Engineer: The target is a hydrogenase maturation protease from Methylococcaceae: MGTLHIVCFGNELHGDDGFGIRVYAQLCRSTWTKDVEVFNAGIAGLNALRFLEDCSQAILVDALANFGNVGEVFLLRPEDLADRPEQLTGHGLGIPYLLEALKVIREPQPDILIVGVEIAAVNPFSPGLSDETEHAIPKTVQLIRGLLSE

The starting minibinder is: SKKEKKKPKKALRAALKAQEEVEKDGGSKKSRKDARKELDKLKKAAGNKDPRALIVYKALLVQFQLLIQ

Modelled complex:
């Protein structure tokens, strides 16, 4: 029986970069019929590998740049990130480098999906989400629940 | 070979654990020194023969530099 991990990234002190942490909070209030573990990875970068070593499936939740309109929610696969490593990072090293590190430390690889919201530029020490990003939270939670047949 | 793949894997885990300790203790002199030591081991384990491990080493070095800033 495989374990599904949902791993949320972000920084609530920096505007829309707090999106993933807000999603984490909502997911923790959810009830699940399946064996789902939800993690707040914050700004851990490559240290988030610890959340990916023991799962068979993972959903990574983060903010995105240059995929579409601000507030738009995307469901992506790892191959969708292959051409855009520097455009995905909103707070240091991003998911592409994390996935490369995962290939160093385990076989077989978990099945990975990425769910993200397009955000505008973030301002340091400016807590709070824009209206577009705030509205993306319930859409993202619903998308994730649908992926899990919840 | 399996032994060659095990060296970067073990070194990567040790380097990550050391950086976690730097984060936990606010960047003490000892934890920063230990983390640099483990990064050096990862670089050595990656060598010129494991391009993925070398990429991961370089990324982890950047992460470390940001952590101790």
């Amino acid at each position: 029986m495989g374990t599904l991990h949902i791993v949320c990234f972000g920084n609530e002190l920096h505007g829309d970069d707090g999106f993933g942490i807000r999603v984490y909070a909502q997911l923790c209030r959810s009830t699940w019929t399946k064996d789902v573990e939800v993690f707040n990875a914050g700004i851990a970068g490559l240290n988030a590998l610890r959340f990916l070593e023991d799962c068979s499936q993972a959903i990574l939740v983060d903010a995105l740049a240059n995929f579409g309109n601000v507030g738009e929610v995307f469901l992506l696969r790892p191959e969708d990130l292959a051409d855009r490593p520097e455009q995905l990072t909103g707070h240091g090293l991003g998911i592409p480098y994390l996935l490369e590190a995962l290939k160093v430390i385990r076989e077989p690889q978990p099945d990975i999906l990425i769910v993200g919201v397009e955000i505008a530029a973030v301002n340091p020490f400016s807590p709070g989400l824009s209206d577009e990003t705030e509205h993306a939270i319930p859409k993202t939670v619903q998308l994730i629940r649908g992926l899990l047949s919840e | 070979s399996k032994k060659e793949k095990k060296k970067p894997k073990k070194a990567l885990r040790a380097a990550l654990k050391a950086q976690e300790e730097v984060e936990k203790d606010g960047g003490s002199k000892k934890s920063r020194k230990d983390a640099r030591k483990e990064l050096d081991k990862l670089k050595k384990a990656a060598g010129n023969k494991d391009p993925r491990a070398l990429i991961v080493y370089k990324a982890l070095l950047v992460q470390f530099q940001l952590l101790i800033q």

Analyst: All structures and changes in binding here are computed, not measured.

Engineer: Do the binder replacements K9Y and Q63L weaken or strengthen its grip?

Analyst: They weaken the predicted grip greatly. In the parent sequence, K9 hydrogen-bonds to the backbone of target I105, and Q63 to target N47 and the L46 backbone. Leucine's side chain cannot make such bonds, but the variant has no reliable bound structure, and either replacement could be responsible.

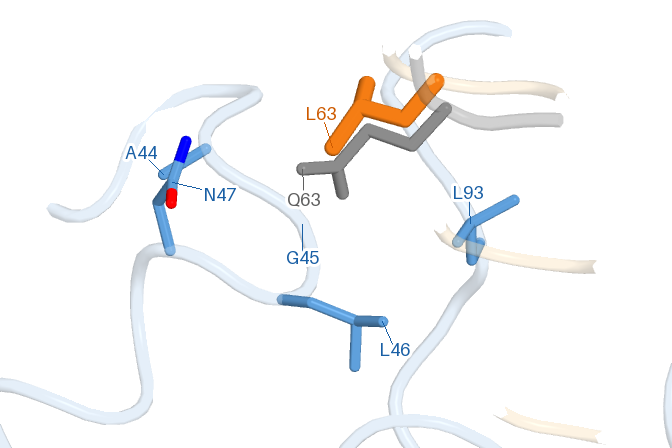
Q63L near target L46, N47 and L93, with the old side chain gray, the new one orange and target residues blue. The close-ups each come from a single predicted structure, whose polar contacts are dashed; a bond that most other predictions lack is treated as absent in the text.

Engineer: What do P8M and V62M do to the strength of the complex?

Analyst: They are predicted to strengthen it, and both enter the parent sequence. Position 8 only grazes target V104 either way. V62 has no lasting contact, whereas M62 rests against target L93. The longer nonpolar side chain may explain the gain, though its effect is not isolated.

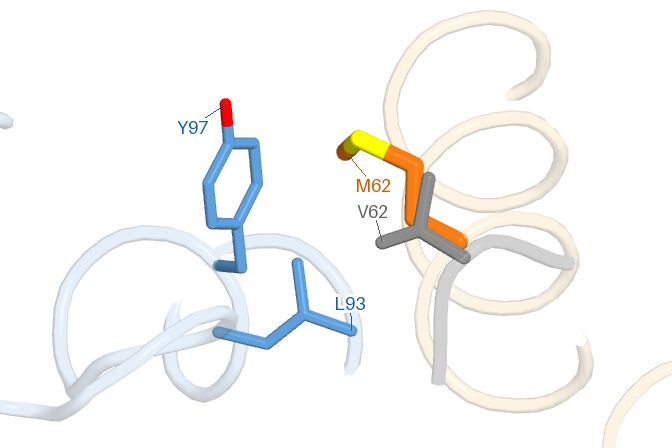
V62M beside target L93 and Y97.

Engineer: Tell me plainly whether V22A, D40K and M62I help or harm binding.

Analyst: They harm predicted binding, so the parent sequence stays. Positions 22 and 40 make no stable target contact before or after. The shorter, branched I62 hardly reaches target L93, which may account for some of the loss.

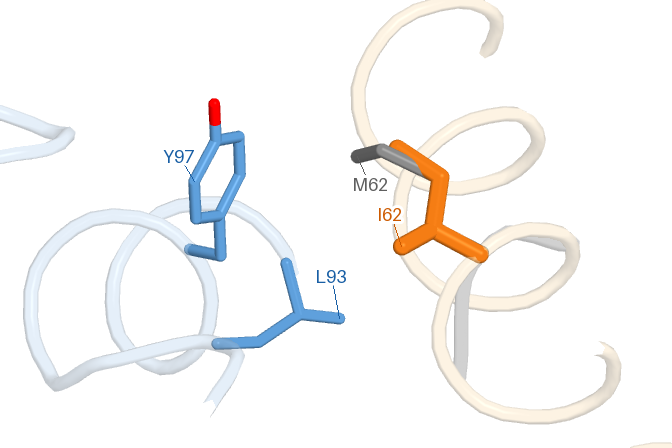
M62I beside target L93 and Y97.

Engineer: Is the grip weaker or stronger with A59G and M62F?

Analyst: Much weaker, as modelled. F62 still meets target L93, but G59 gives up alanine's packing against target Y97, and binder L16 loses its backbone hydrogen bond to target N47. Glycine removes a methyl group and tends to loosen helices, so it is a plausible cause.

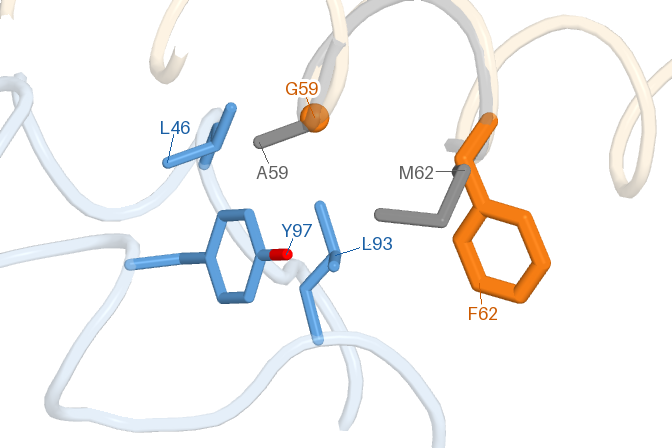
A59G and M62F with target L46, L93 and Y97.

Engineer: How do R13L and Q19F affect the strength of the complex?

Analyst: The computed complex is stronger, and both are carried forward. R13 forms a salt bridge with target E53 and lies against I105, while L13 only brushes them. Position 19 skims target N47 before and after. These contacts do not explain the gain.

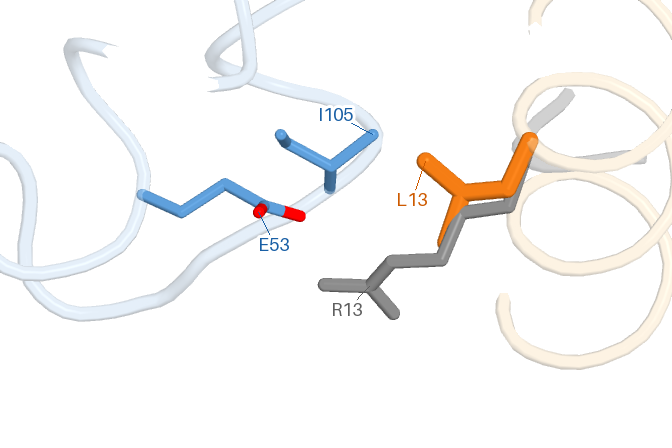
R13L near target E53 and I105.

Engineer: Do R36E, N48P and L66N help or harm?

Analyst: Neither, really, in the prediction, and they are not kept. Positions 36 and 48 have no lasting target contact, and N66 gives up only a faint touch on target G92.

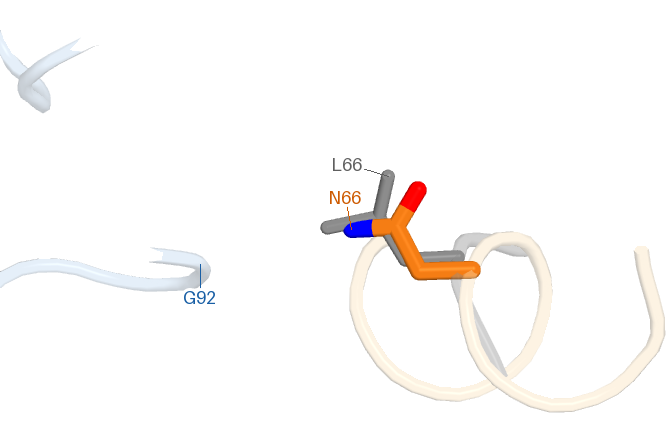
L66N near target G92.

Engineer: Do L12I, E20W and I55L loosen or tighten the grip?

Analyst: They are expected to loosen it sharply. I12 retains target V104 and I105, and L55 retains Y97 and E100, but W20 drops glutamate's light contacts with target N47 and R50. Binder L16 and Q63 also lose their hydrogen bonds to N47, and M62 leaves target Y97. Those losses seem to outweigh a new salt bridge from binder K5 to target E107.

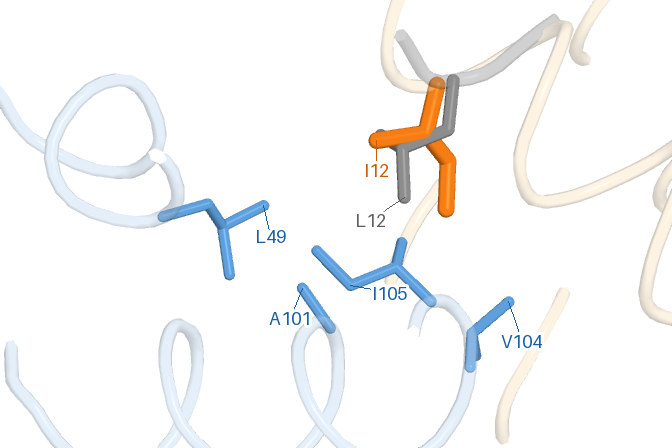
L12I among target L49, A101, V104 and I105.

Engineer: What do K2E and E23K do to the complex?

Analyst: They weaken it greatly in the prediction. Neither position holds a target contact in either form, and binder E20 even gains packing and a hydrogen bond with target N47. The contacts leave this loss unexplained.

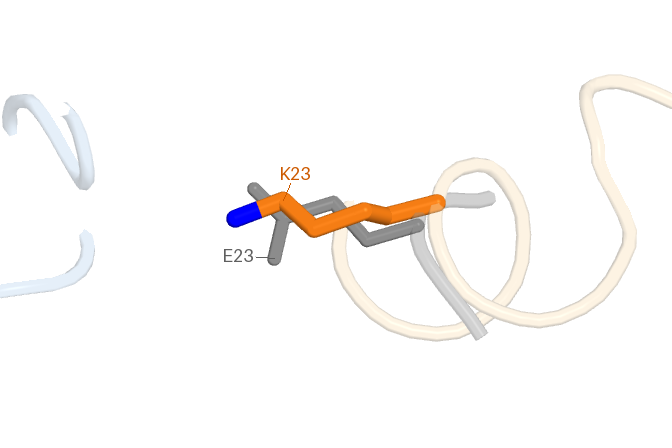
E23K, with no target residue close enough to draw.

Engineer: Is binding helped or harmed by L12Y, L13F and E20D?

Analyst: Predicted binding is badly harmed, and the variant cannot be placed reliably on the target. In the parent sequence, L12 nestles against target V104 and I105, while L13 and E20 make only glancing contacts. Two aromatic rings may crowd that patch, although the shorter aspartate could also matter.

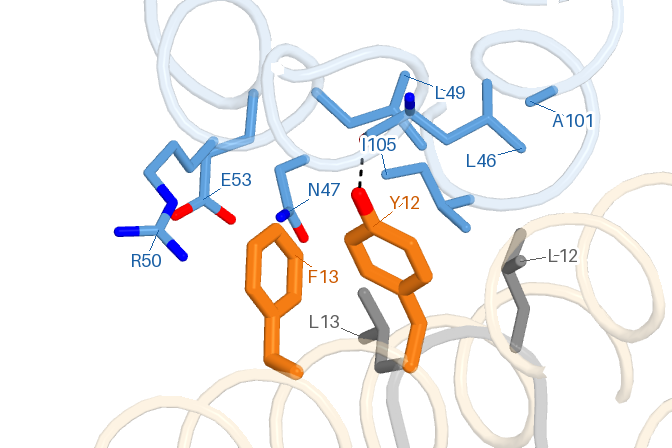
L12Y and L13F with target residues including L49, E53, A101 and I105.

Engineer: Do K9V and L60M weaken or strengthen the grip?

Analyst: They weaken the modelled grip severely, leaving no trustworthy bound arrangement. Valine cannot reproduce K9's hydrogen bond to the backbone of target I105, and methionine may fit target L46 less well than L60 does. The two effects cannot be separated.

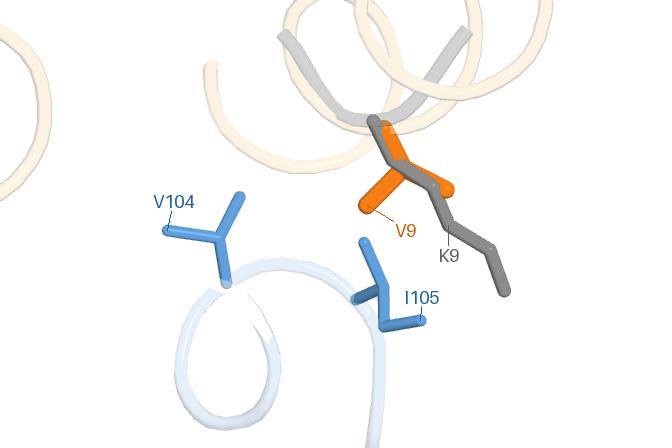
K9V beside target V104 and I105.

Engineer: What happens to the complex when E23K comes with L39I?

Analyst: It is predicted to weaken. Neither position engages the target, and the loss comes despite a new salt bridge from binder K5 to target E107 and a hydrogen bond from binder E20 to target N47. Both variants carrying E23K fare worse, which casts suspicion on it, but it never appears alone.

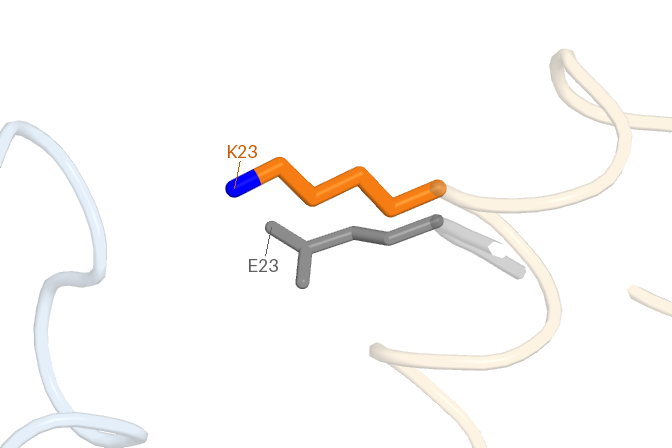
E23K on the binder, with no target residue near enough to show.

Engineer: Tell me whether E20K and Q63M help or harm binding.

Analyst: They do great harm in the prediction, and the binder's placement becomes uncertain. In the parent sequence, Q63 hydrogen-bonds to target N47 and the backbones of A44 and L46. Methionine is similar in size but lacks the amide for this. K20 may also bring a positive charge near target R50.

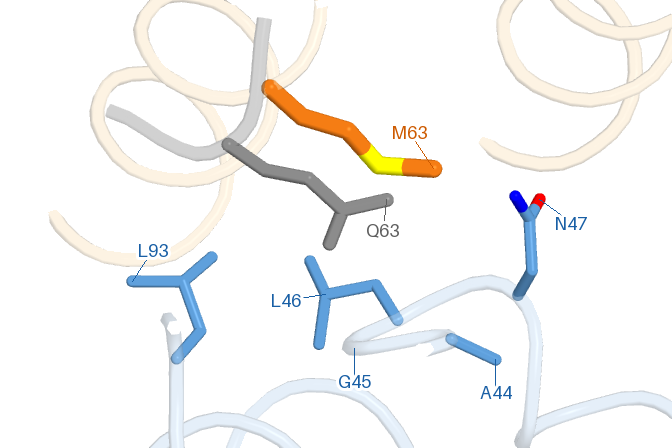
Q63M with target A44, G45, L46, N47 and L93.

Engineer: Is the grip looser or tighter with L12I, L16I and Q63Y?

Analyst: Far looser, as computed, with no dependable bound structure. The replacements alter L12's fit against target V104 and I105, L16's against target L46 and N47, and Q63's hydrogen-bonding site. Tyrosine may be too bulky there, but the isoleucines could share the blame.

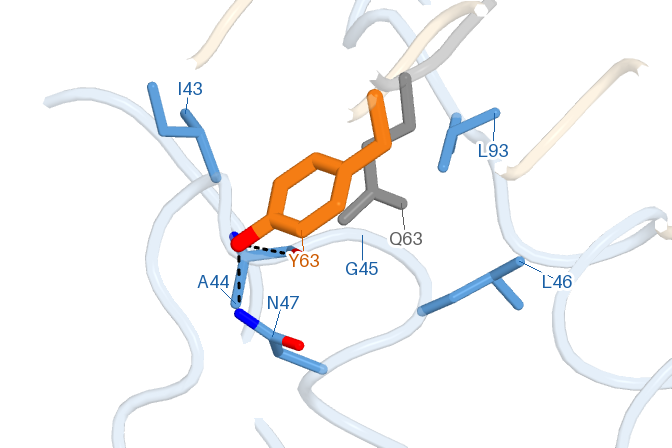
Q63Y with target residues including A44, L46, N47 and L93.

Engineer: What do M8V and M62W do to the strength of the complex?

Analyst: Nothing notable is predicted, so the parent sequence keeps both methionines. M8 sits against target V104, which V8 scarcely reaches. W62 holds target L93 but loses Y97, while binder A59 gains contact with L93. These shifts may roughly cancel.

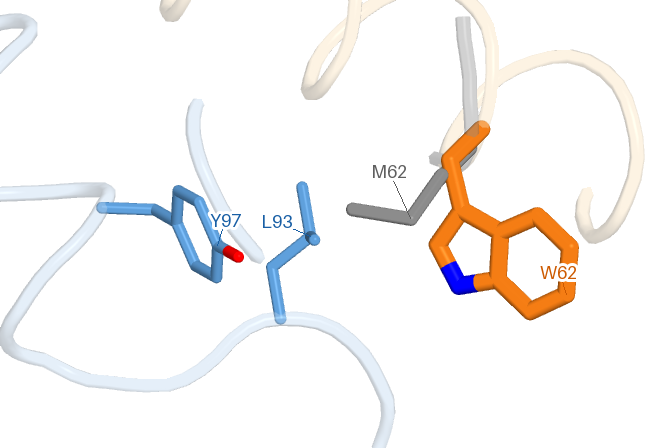
M62W beside target L93 and Y97.

Engineer: Do K7A, P51K and L54K help or harm?

Analyst: They help predicted binding, and all three join the parent sequence. None of these positions has a stable target contact before or after, so the interface offers no explanation. Alanine favors helices and lysine suits exposed surfaces, so an effect on the binder's own fold is possible.

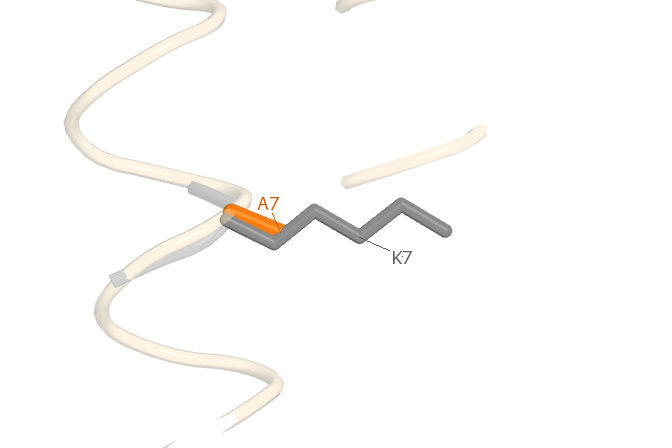
K7A, with no target residue close enough to draw.

Engineer: Do K3R, D40E and K43R weaken or strengthen the grip?

Analyst: Neither. The expected grip is essentially unchanged, and the variant is set aside. Each replacement preserves the charge at a position that does not engage the target, which fits that result.

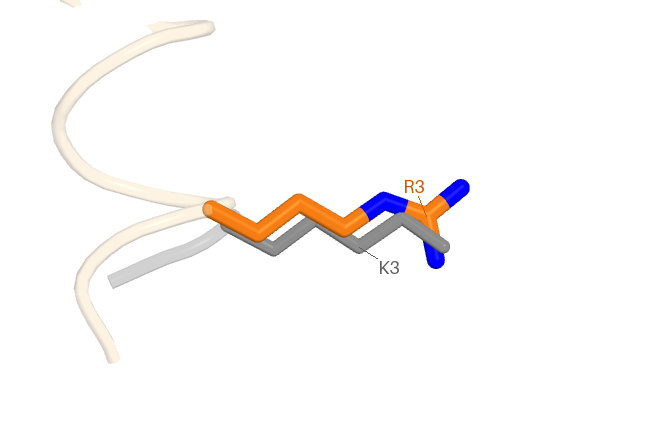
K3R, with no target residue near enough to show.

Engineer: What do F19N and E20R do to the complex?

Analyst: They weaken the modelled complex greatly. N19 loses a light touch on target N47. E20 forms a salt bridge with target R50 in the parent sequence, whereas R20 only grazes N47 and may be repelled by R50. Binder L16 and Q63 lose hydrogen bonds to target N47 and A44 respectively, and M62 leaves target Y97. Added packing on target E100 and A101 apparently does not compensate.

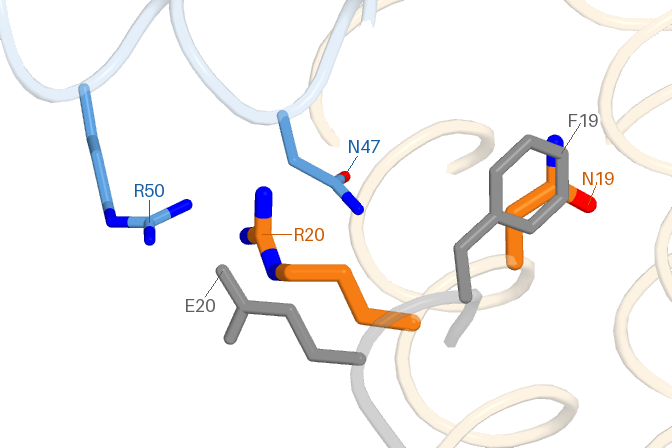
E20R and F19N near target N47 and R50.

Engineer: Which design comes out best overall?

Analyst: The one carrying K7A, P8M, R13L, Q19F, P51K, L54K and V62M. It is predicted to bind far better than the start, with a confidently modelled interface: SKKEKKAMKKALLAALKAFEEVEKDGGSKKSRKDARKELDKLKKAAGNKDKRAKIVYKALLMQFQLLIQ

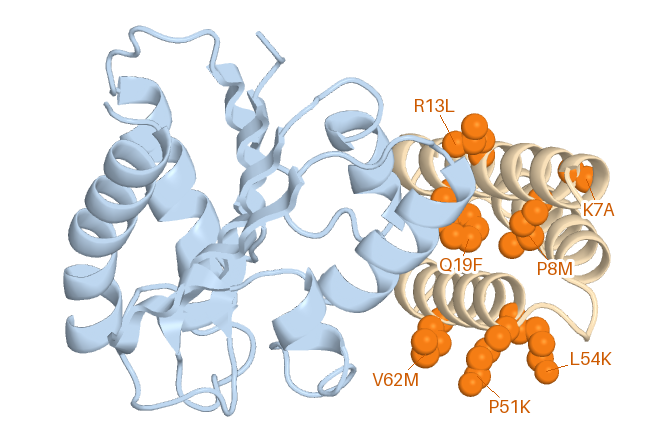
The whole final complex, with the target pale blue, the binder pale orange and side chains that differ from the start as orange spheres.

Engineer: What does this target want from a binder?

Analyst: The predictions favor nonpolar packing from two helices, pinned by polar contacts. On the binder's first helix, M8, L12 and L13 cover the target's V104 and I105 patch, and L16 meets target L46 and N47. On the third, I55 and A59 lie against target Y97, V56 against E100 and A101, and L60 against L46. Binder position 62 appears to suit a long or large nonpolar side chain that reaches target L93, such as methionine or tryptophan.

The favored polar residues are Q63, bonding to target A44, L46 and N47, and K9, bonding to target I105. Acidic E20 pairs with target R50, and basic R52 with target E100.

The predictions disfavor variants that replace binder K9, L12, E20 or Q63, put glycine at 59, or put lysine at 23. Those replacements always come with others, so each warning is an inference. Positions away from the interface also deserve attention, since changes confined to them move predicted binding in both directions.